The target was a DUF4180 domain-containing protein from Alphaproteobacteria.

Target sequence: MKVVELPKSGPLLSTEADAIDVIGSLYGEDADWIAIPVERMASDVWQLKTRLAGLFVQKLLNYRLHPAFIGDLSAEIAASDALRDYVRECNRRRDVLFVPTRAELDALL

Starting nanobody (VHH), numbered sequentially along the chain: DVQLVESGGGLVQPGGSLRLSCAASESIFSILFMAWYRQGPGEQRELVAVILLGDITNYADSVKGRFTISRDNAKNMVYLLMSNLRPEDTAVYYCNRSIDSPWGQGTQVTVSS

Folding the sequences together gives this model.
């Protein structure tokens, strides 16, 4: 399992075009997982009615790149039953992971 | 912020069993990650067992097959069922949401022949 981690600072990500840019930036890395600090995602991604999260994630998965979102989404999850259920199902499938730190991601891979 | 309190430790003979409890001060239904850690005398704290939102679990090699982590969202509890205990399992056990989160006081487990 090869993990490539994005830096915590950088342009905010939200769209399928952003996912394509991420995929392109990993050309030649042969990454299996991309660790994405939650700070790198635009906040409206976690409002599931926007469909941004689903489309962004699905684009990555289509390229065999599994996102792991690193950080604290406790407030967002507490405010939205839909987001909690999405995160729960992603983790249950094990093809997209939500974890608090990189060390805890590594403990699961 | 959620407060976590460990309990259920004690003195037990090799081969014995204990169930540790981690009581949360509020709902754990939305908590992404819960884990048990342990720290033996003069040792660094090590990860023992994890449970992720979605009920994925994993274990340190030293405890696989002997320890089971579980959660009860209705009771706001996380458990560590320890069986076939060995002297090397002697440690203070902690539950936490992340290694970066504040640590509680832990619960002492002593396995002594």
């Amino acid at each position: 399992m090869k993990v490539v981690e994005l830096p915590k600072s950088g342009p905010l990500l939200s769209t399928e075009a952003d996912a394509i840019d991420v995929i392109g930036s990993l050309y030649g890395e042969d990454a299996d997982w991309i660790a994405i600090p939650v700070e790198r995602m635009a906040s409206d991604v976690w409002q599931l009615k926007t469909r941004l999260a689903g489309l962004f994630v699905q684009k990555l998965l289509n390229y065999r790149l599994h996102p792991a979102f690193i950080g604290d989404l406790s407030a967002e999850i507490a405010a939205s039953d839909a987001l909690r259920d999405y995160v729960r199902e992603c983790n249950r499938r094990r093809d997209v992971l939500f974890v608090p730190t990189r060390a805890e991601l590594d403990a699961l891979l | 912020d959620v407060q976590l309190v460990e309990s259920g430790g004690g003195l037990v003979q090799p081969g014995g069993s204990l169930r540790l409890s981690c009581a949360a001060s509020e709902s754990i239904f939305s908590i992404l990650f819960m884990a048990w850690y342990r720290q033996g005398p003069g040792e660094q704290r090590e990860l023992v067992a994890v449970i992720l939102l979605g009920d994925i679990t994993n274990y340190a090699d030293s405890v696989k097959g002997r320890f089971t982590i579980s959660r009860d969202n209705a009771k706001n509890m996380v458990y560590l069922l320890m069986s076939n205990l060995r002297p090397e399992d002697t440690a203070v056990y902690y539950c936490n949401r992340s290694i970066d989160s504040p640590w509680g006081q832990g619960t002492q487990v002593t396995v002594s022949s």

All structures and effects on binding described here were computed predictions rather than measurements.

The first variant carried L53T in CDR2, where the binder's Leu53 had packed against Val87 and Arg88 of a target helix and hydrogen-bonded through its backbone to Asn91. The predicted effect was a looser hold than that of the starting design, which remained the baseline. No reliable binding pose emerged. Threonine is shorter and more polar than leucine, and may have covered this nonpolar patch poorly.

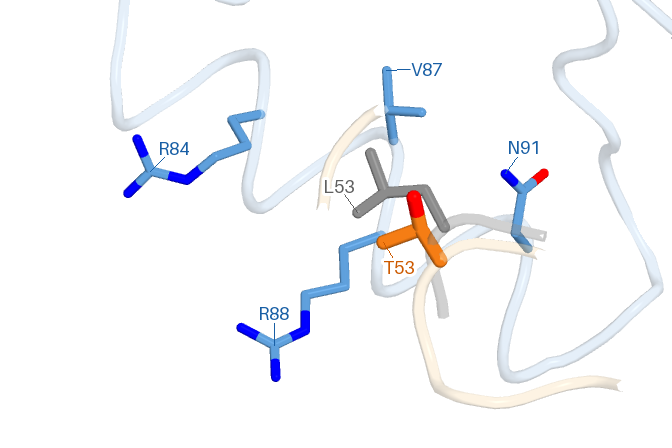
L53T laid onto the earlier design's pose, with the old side chain in gray, the new one in orange and target residues Arg84, Val87, Arg88 and Asn91 in blue. Throughout, dashed lines are the polar contacts of just the one model drawn; the text goes by what most predictions agree on, which may be fewer bonds.

The CDR1 mutation F29S removed an aromatic ring that had rested on the target's Arg84. The modelled hold on the target was essentially unchanged, and the baseline was kept. Ser29 only grazed Arg84, and the binder's Ser30 lost its contact with target Ile77, which suggested that neither piece of packing was essential.

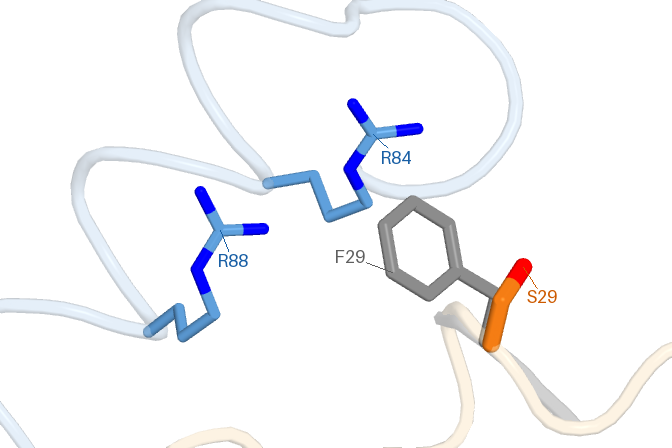
F29S beside target residues Arg84 and Arg88.

L53G and I56T were introduced together in CDR2, at the leucine lying on target Val87 and Arg88 and at an isoleucine packed against target Asn91, Arg92 and Arg94. Given these mutations, binding was expected to be diminished. The binder could not be placed with confidence. Both mutations removed nonpolar surface, a plausible cause, although their contributions could not be separated.

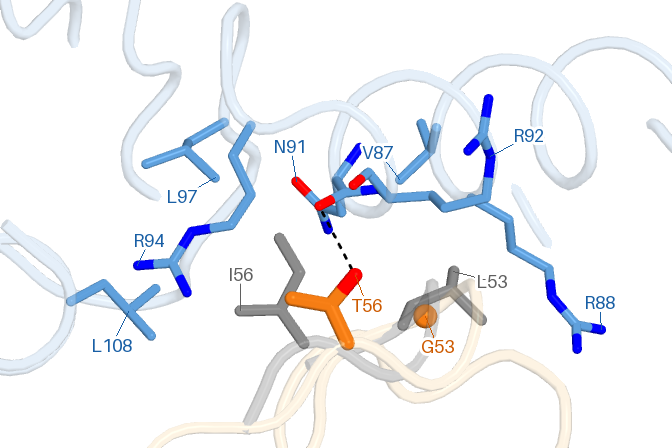
L53G and I56T with target residues including Val87, Arg88, Asn91, Arg92 and Arg94.

The next variant combined S30T with G54S. The binder's Ser30 had lain against target Ile77, while Gly54 in CDR2 had only brushed target Arg88 and Arg92. This variant was expected to bind more weakly than the baseline, and its pose was uncertain. Either site may have lacked room for a larger residue, or the loop may have needed the backbone freedom of glycine.

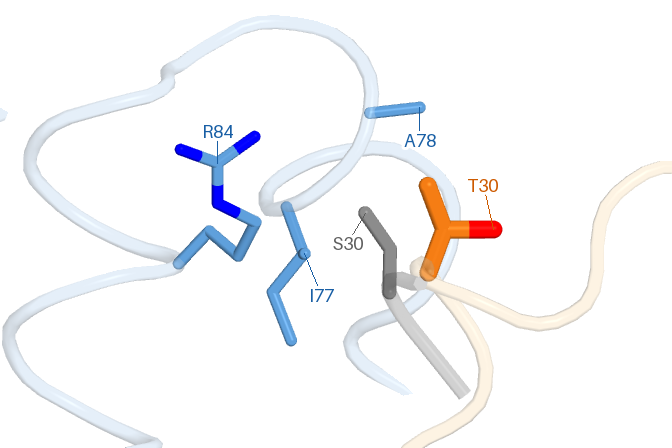
S30T near target residues Ile77, Ala78 and Arg84.

S30H and L32W altered two CDR1 residues that had both touched target Ile77, with Leu32 also reaching Phe98 on a target strand. The resulting binder underperformed the baseline in the prediction and had no well-defined placement. Two bulky rings may have crowded this surface, but neither was tested alone.

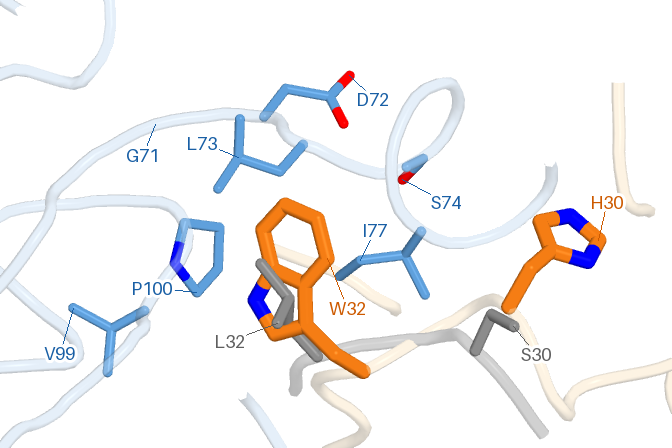
S30H and L32W with target residues including Asp72, Ser74, Ile77, Val99 and Pro100.

F29S, which removed the ring on target Arg84, was then paired with S101G at a CDR3 position that had no stable target contact. Set against the baseline, this variant was predicted to bind more weakly, and no convincing pose was found. Since F29S alone had been tolerated, the cost probably came from S101G or the combination. The contacts did not explain it, although glycine might have made CDR3 too flexible.

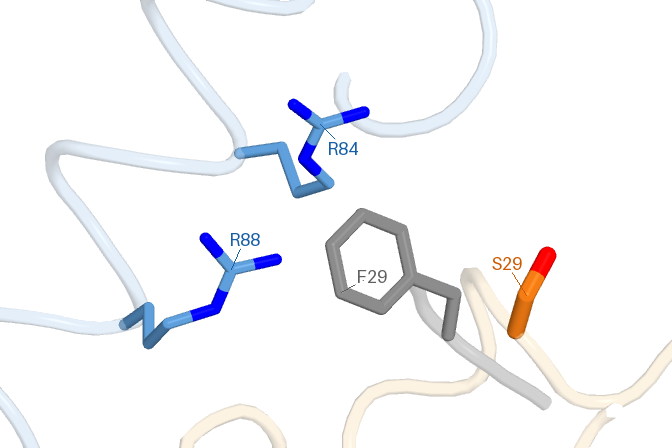
F29S with target residues Arg84 and Arg88.

S30A and G54P replaced the serine beside target Ile77 and the glycine skirting target Arg88 and Arg92. The computed effect was a looser hold. With the pose again unresolved, the cause could only be inferred: alanine removed a hydroxyl, while proline restricted the backbone directly after the binder's Leu53 and may have distorted CDR2.

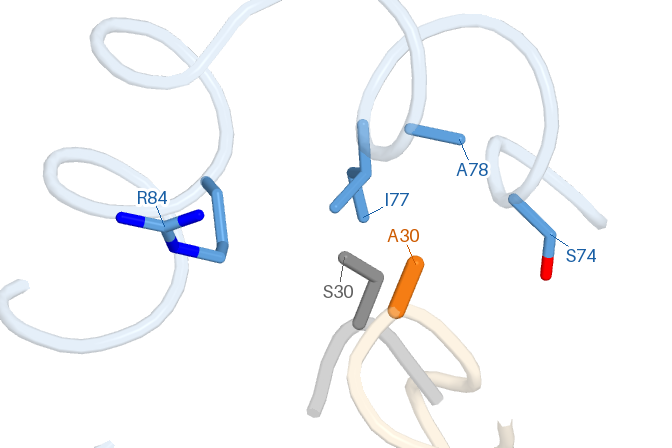
S30A near target residues Ser74, Ile77, Ala78 and Arg84.

F33Y in CDR1 was combined with S98G in CDR3. Both original residues had packed on target Pro100, and Phe33 also on Glu104. In this variant the predicted hold was about the same, so neither mutation was retained. Tyr33 kept the ring's packing and added a hydrogen bond to Glu104, but the binder's framework residue Tyr37 lost its own bond to that glutamate. Gly98 made no lasting contact, the binder's Ile99 settled onto Pro100, and its Leu52 left target Asn91 and Leu108. Gains and losses appeared to cancel.

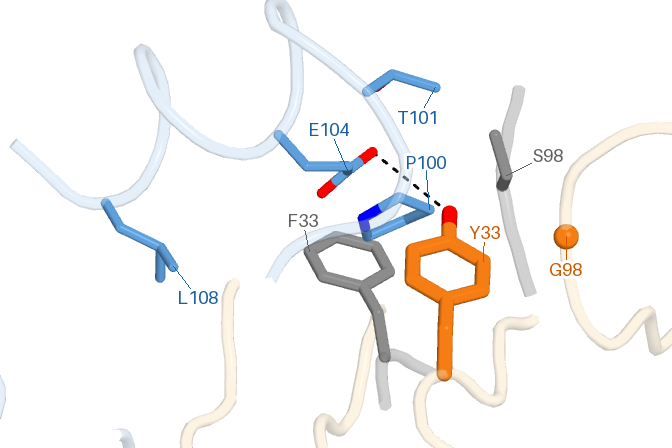
F33Y and S98G with target residues Pro100, Thr101, Glu104 and Leu108.

S30N and L53W enlarged the binder residues facing target Ile77 and the Val87 and Arg88 patch, respectively. With this pair, binding was expected to decline, and no dependable pose was obtained. Tryptophan may have been too large for the space that leucine filled, although Asn30 could equally have contributed.

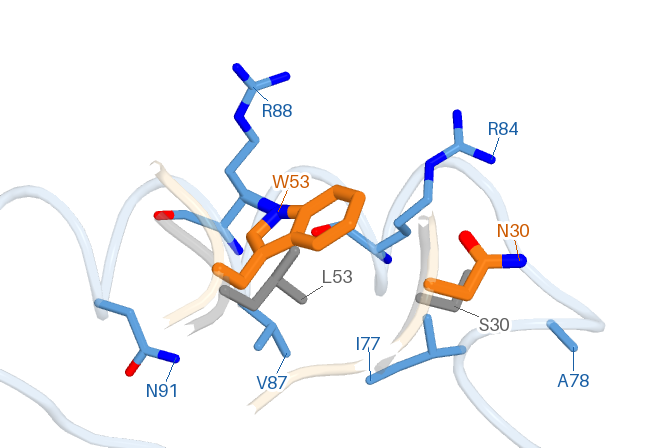
S30N and L53W with target residues Ile77, Ala78, Arg84, Val87, Arg88 and Asn91.

D100S removed a negative charge from CDR3, where Asp100 had made only marginal contact with target Thr101. The variant was expected to bind about as tightly as the baseline and was not adopted. Ser100 had no persistent partner, and the binder's Ile56 lost contact with target Arg92. The aspartate seemed to contribute little.

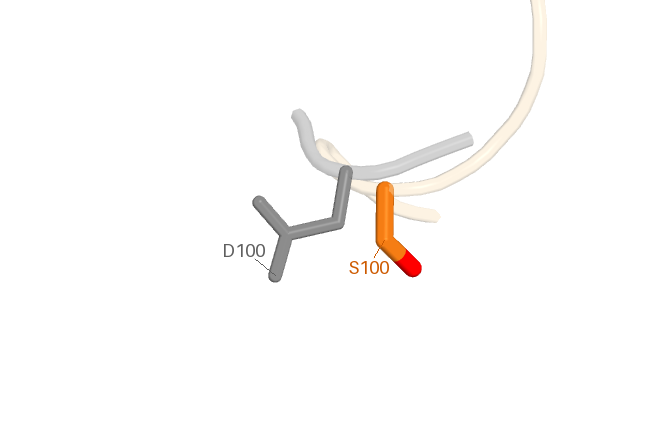
D100S with the old binder laid onto the new pose and no target residue close enough to be drawn.

L53Y, on its own, replaced the leucine packed on target Val87 and Arg88 with an aromatic residue. In the prediction it fell short of the baseline, and its position on the target was uncertain. Every substitution here, smaller or larger, had now been part of a poorer variant, suggesting that the site suited the particular size and aliphatic shape of leucine.

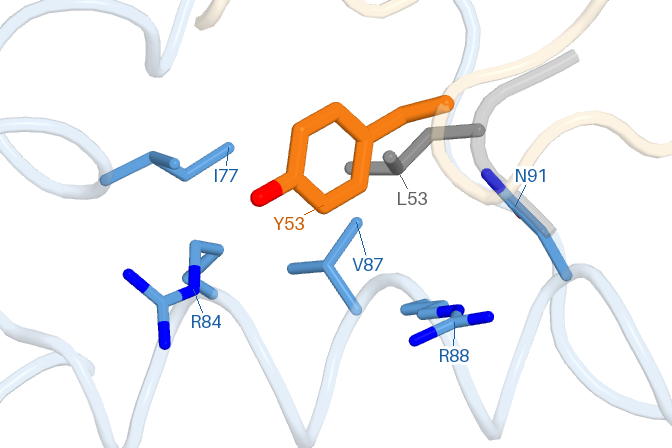
L53Y with target residues Ile77, Arg84, Val87, Arg88 and Asn91.

R97L changed the CDR3 arginine that had hydrogen-bonded to target Ser74. Of the variant and the baseline, the variant was the weaker predicted binder, and it yielded no trustworthy pose. Leucine has neither the reach nor the polar groups of arginine, so the loss of a polar anchor was a likely explanation.

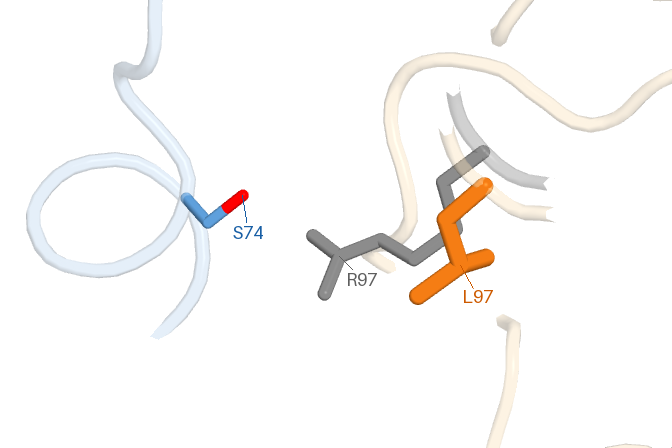
R97L beside target residue Ser74.

L32N placed an amide in CDR1 where leucine had packed on target Ile77 and Phe98. The predicted hold became far tighter, and this variant became the baseline. Asn32 packed on target Val87 and hydrogen-bonded to Asn91 and to the backbone of Phe98. Elsewhere, the binder's Phe29 gained a backbone hydrogen bond to target Arg84, its Arg97 formed a salt bridge with target Asp72, and its Ile99 reached target Thr101. CDR2 gave up packing on target Arg94 and Leu108 and a hydrogen bond to the Ala107 backbone. The amide probably satisfied polar groups that leucine could not, bridging a target helix and strand and reseating the binder.

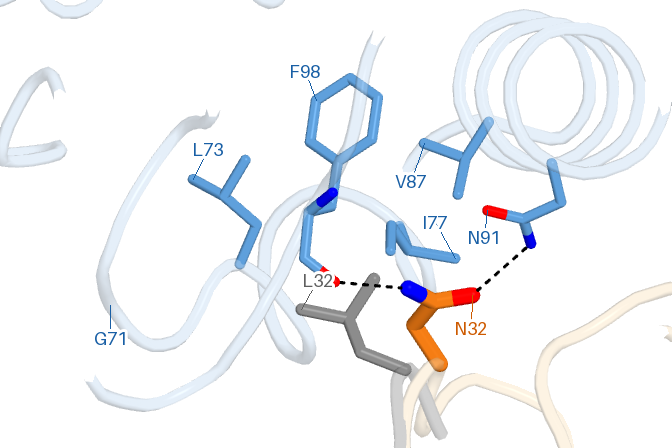
L32N with target residues including Ile77, Val87, Asn91 and Phe98.

On this background, S30V replaced a serine that now lay against target Ile77 and Ala78. The modelled hold of this variant was weaker, and the mutation was discarded. Val30 kept both contacts and also touched target Ser74, but the binder's Leu53 lost its packing on target Arg84. Together with the earlier variants, this suggested that the site favored a small hydroxyl-bearing residue over added nonpolar bulk.

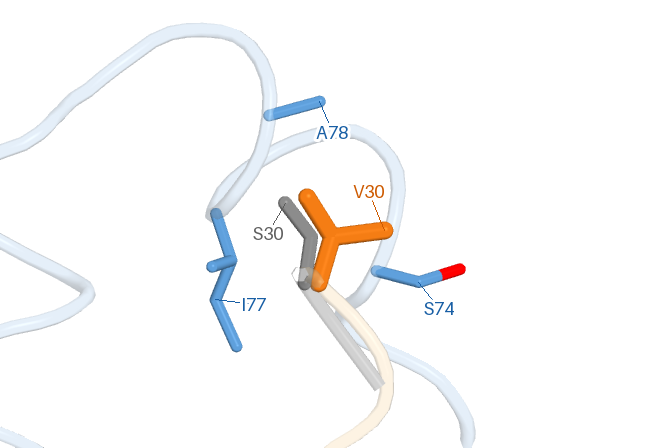
S30V with target residues Ser74, Ile77 and Ala78.

M34L and I56V were then made together. Met34 in CDR1 had no regular contact with the target, whereas Ile56 had packed on target Asn91 and Arg92. Given this pair, binding was expected to improve, and both mutations joined L32N in the baseline. Leu34 likewise stayed off the target, Val56 touched only Asn91, and the binder's Ser30 gained a hydrogen bond to the backbone of target Ser74. A small adjustment in how the loops sat may have been responsible, but neither mutation could be credited individually.

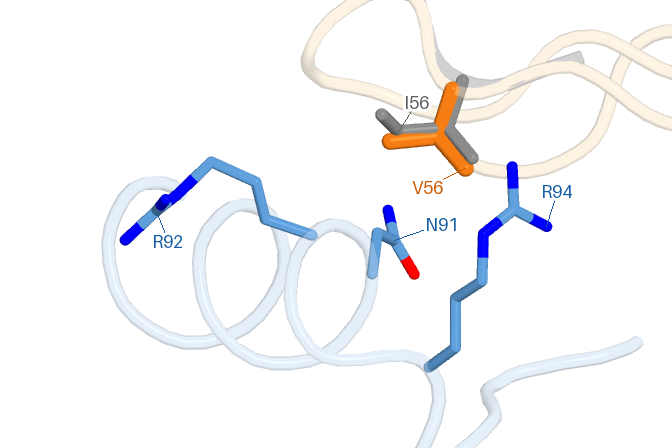
I56V with target residues Asn91, Arg92 and Arg94.

V56H and S98Y put rings in place of the valine on target Asn91 and the serine on target Pro100. This variant was expected to bind far more weakly than the baseline. His56 touched Asn91 and Arg92, and Tyr98 still lay on Pro100. However, the binder's Ser30 lost its hydrogen bond to target Ser74, its Phe33 left target Val99, and its Leu53 left target Ile77. One or both larger side chains may have levered the binder away from its close fit.

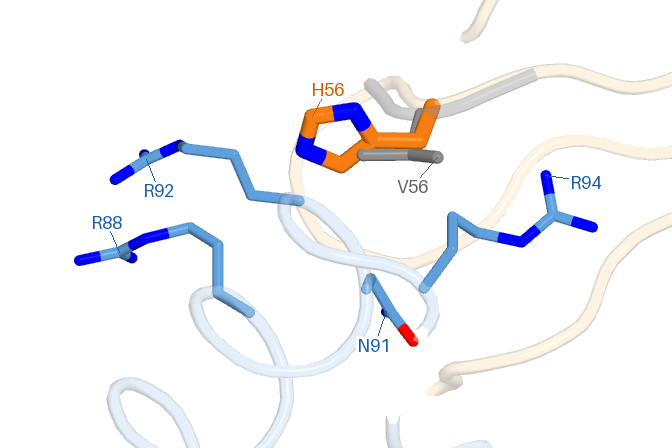
V56H with target residues Arg88, Asn91, Arg92 and Arg94.

The best design overall carried L32N, M34L and I56V. It had a confidently modelled interface and was predicted to bind far better than the starting nanobody.

Its sequence was: DVQLVESGGGLVQPGGSLRLSCAASESIFSINFLAWYRQGPGEQRELVAVILLGDVTNYADSVKGRFTISRDNAKNMVYLLMSNLRPEDTAVYYCNRSIDSPWGQGTQVTVSS

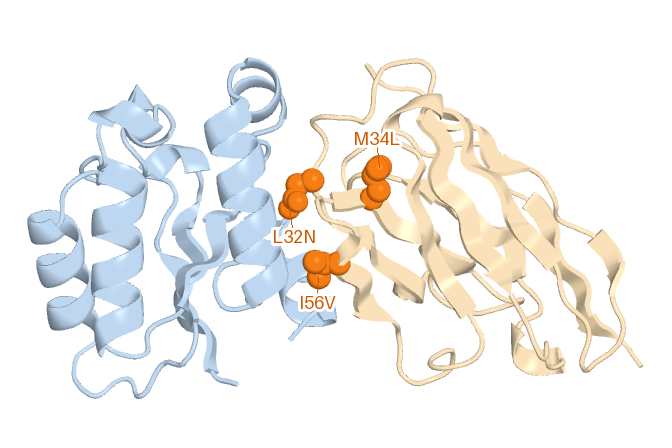
The whole final complex, with the target in pale blue, the binder in pale orange and the side chains that differ from the start as orange spheres.

For this target, the predictions favored above all a small amide at binder position 32, able to hydrogen-bond to target Asn91 and the Phe98 backbone. They also favored leucine at 53 against the target's Ile77, Arg84 and Arg88, arginine at 97 reaching target Asp72 and Ser74, and serine at 30 bonded to the Ser74 backbone. An aromatic ring at 33 covered target Pro100 and Glu104, with the binder's Tyr37 and Ile99 backbone supplying hydrogen bonds to that glutamate. A compact aliphatic residue suited position 56, in company with leucine at 34, while positions 29 and 100 each tolerated serine in the starting design.

The predictions argued against replacing the binder's Ser30, Leu53 or Arg97. On the weaker evidence of paired mutations, they also disfavored changing Gly54 or Ser101 and placing bulky rings at 32, 56 or 98. Overall, well-placed hydrogen bonds and closely fitting side chains were favored over added bulk.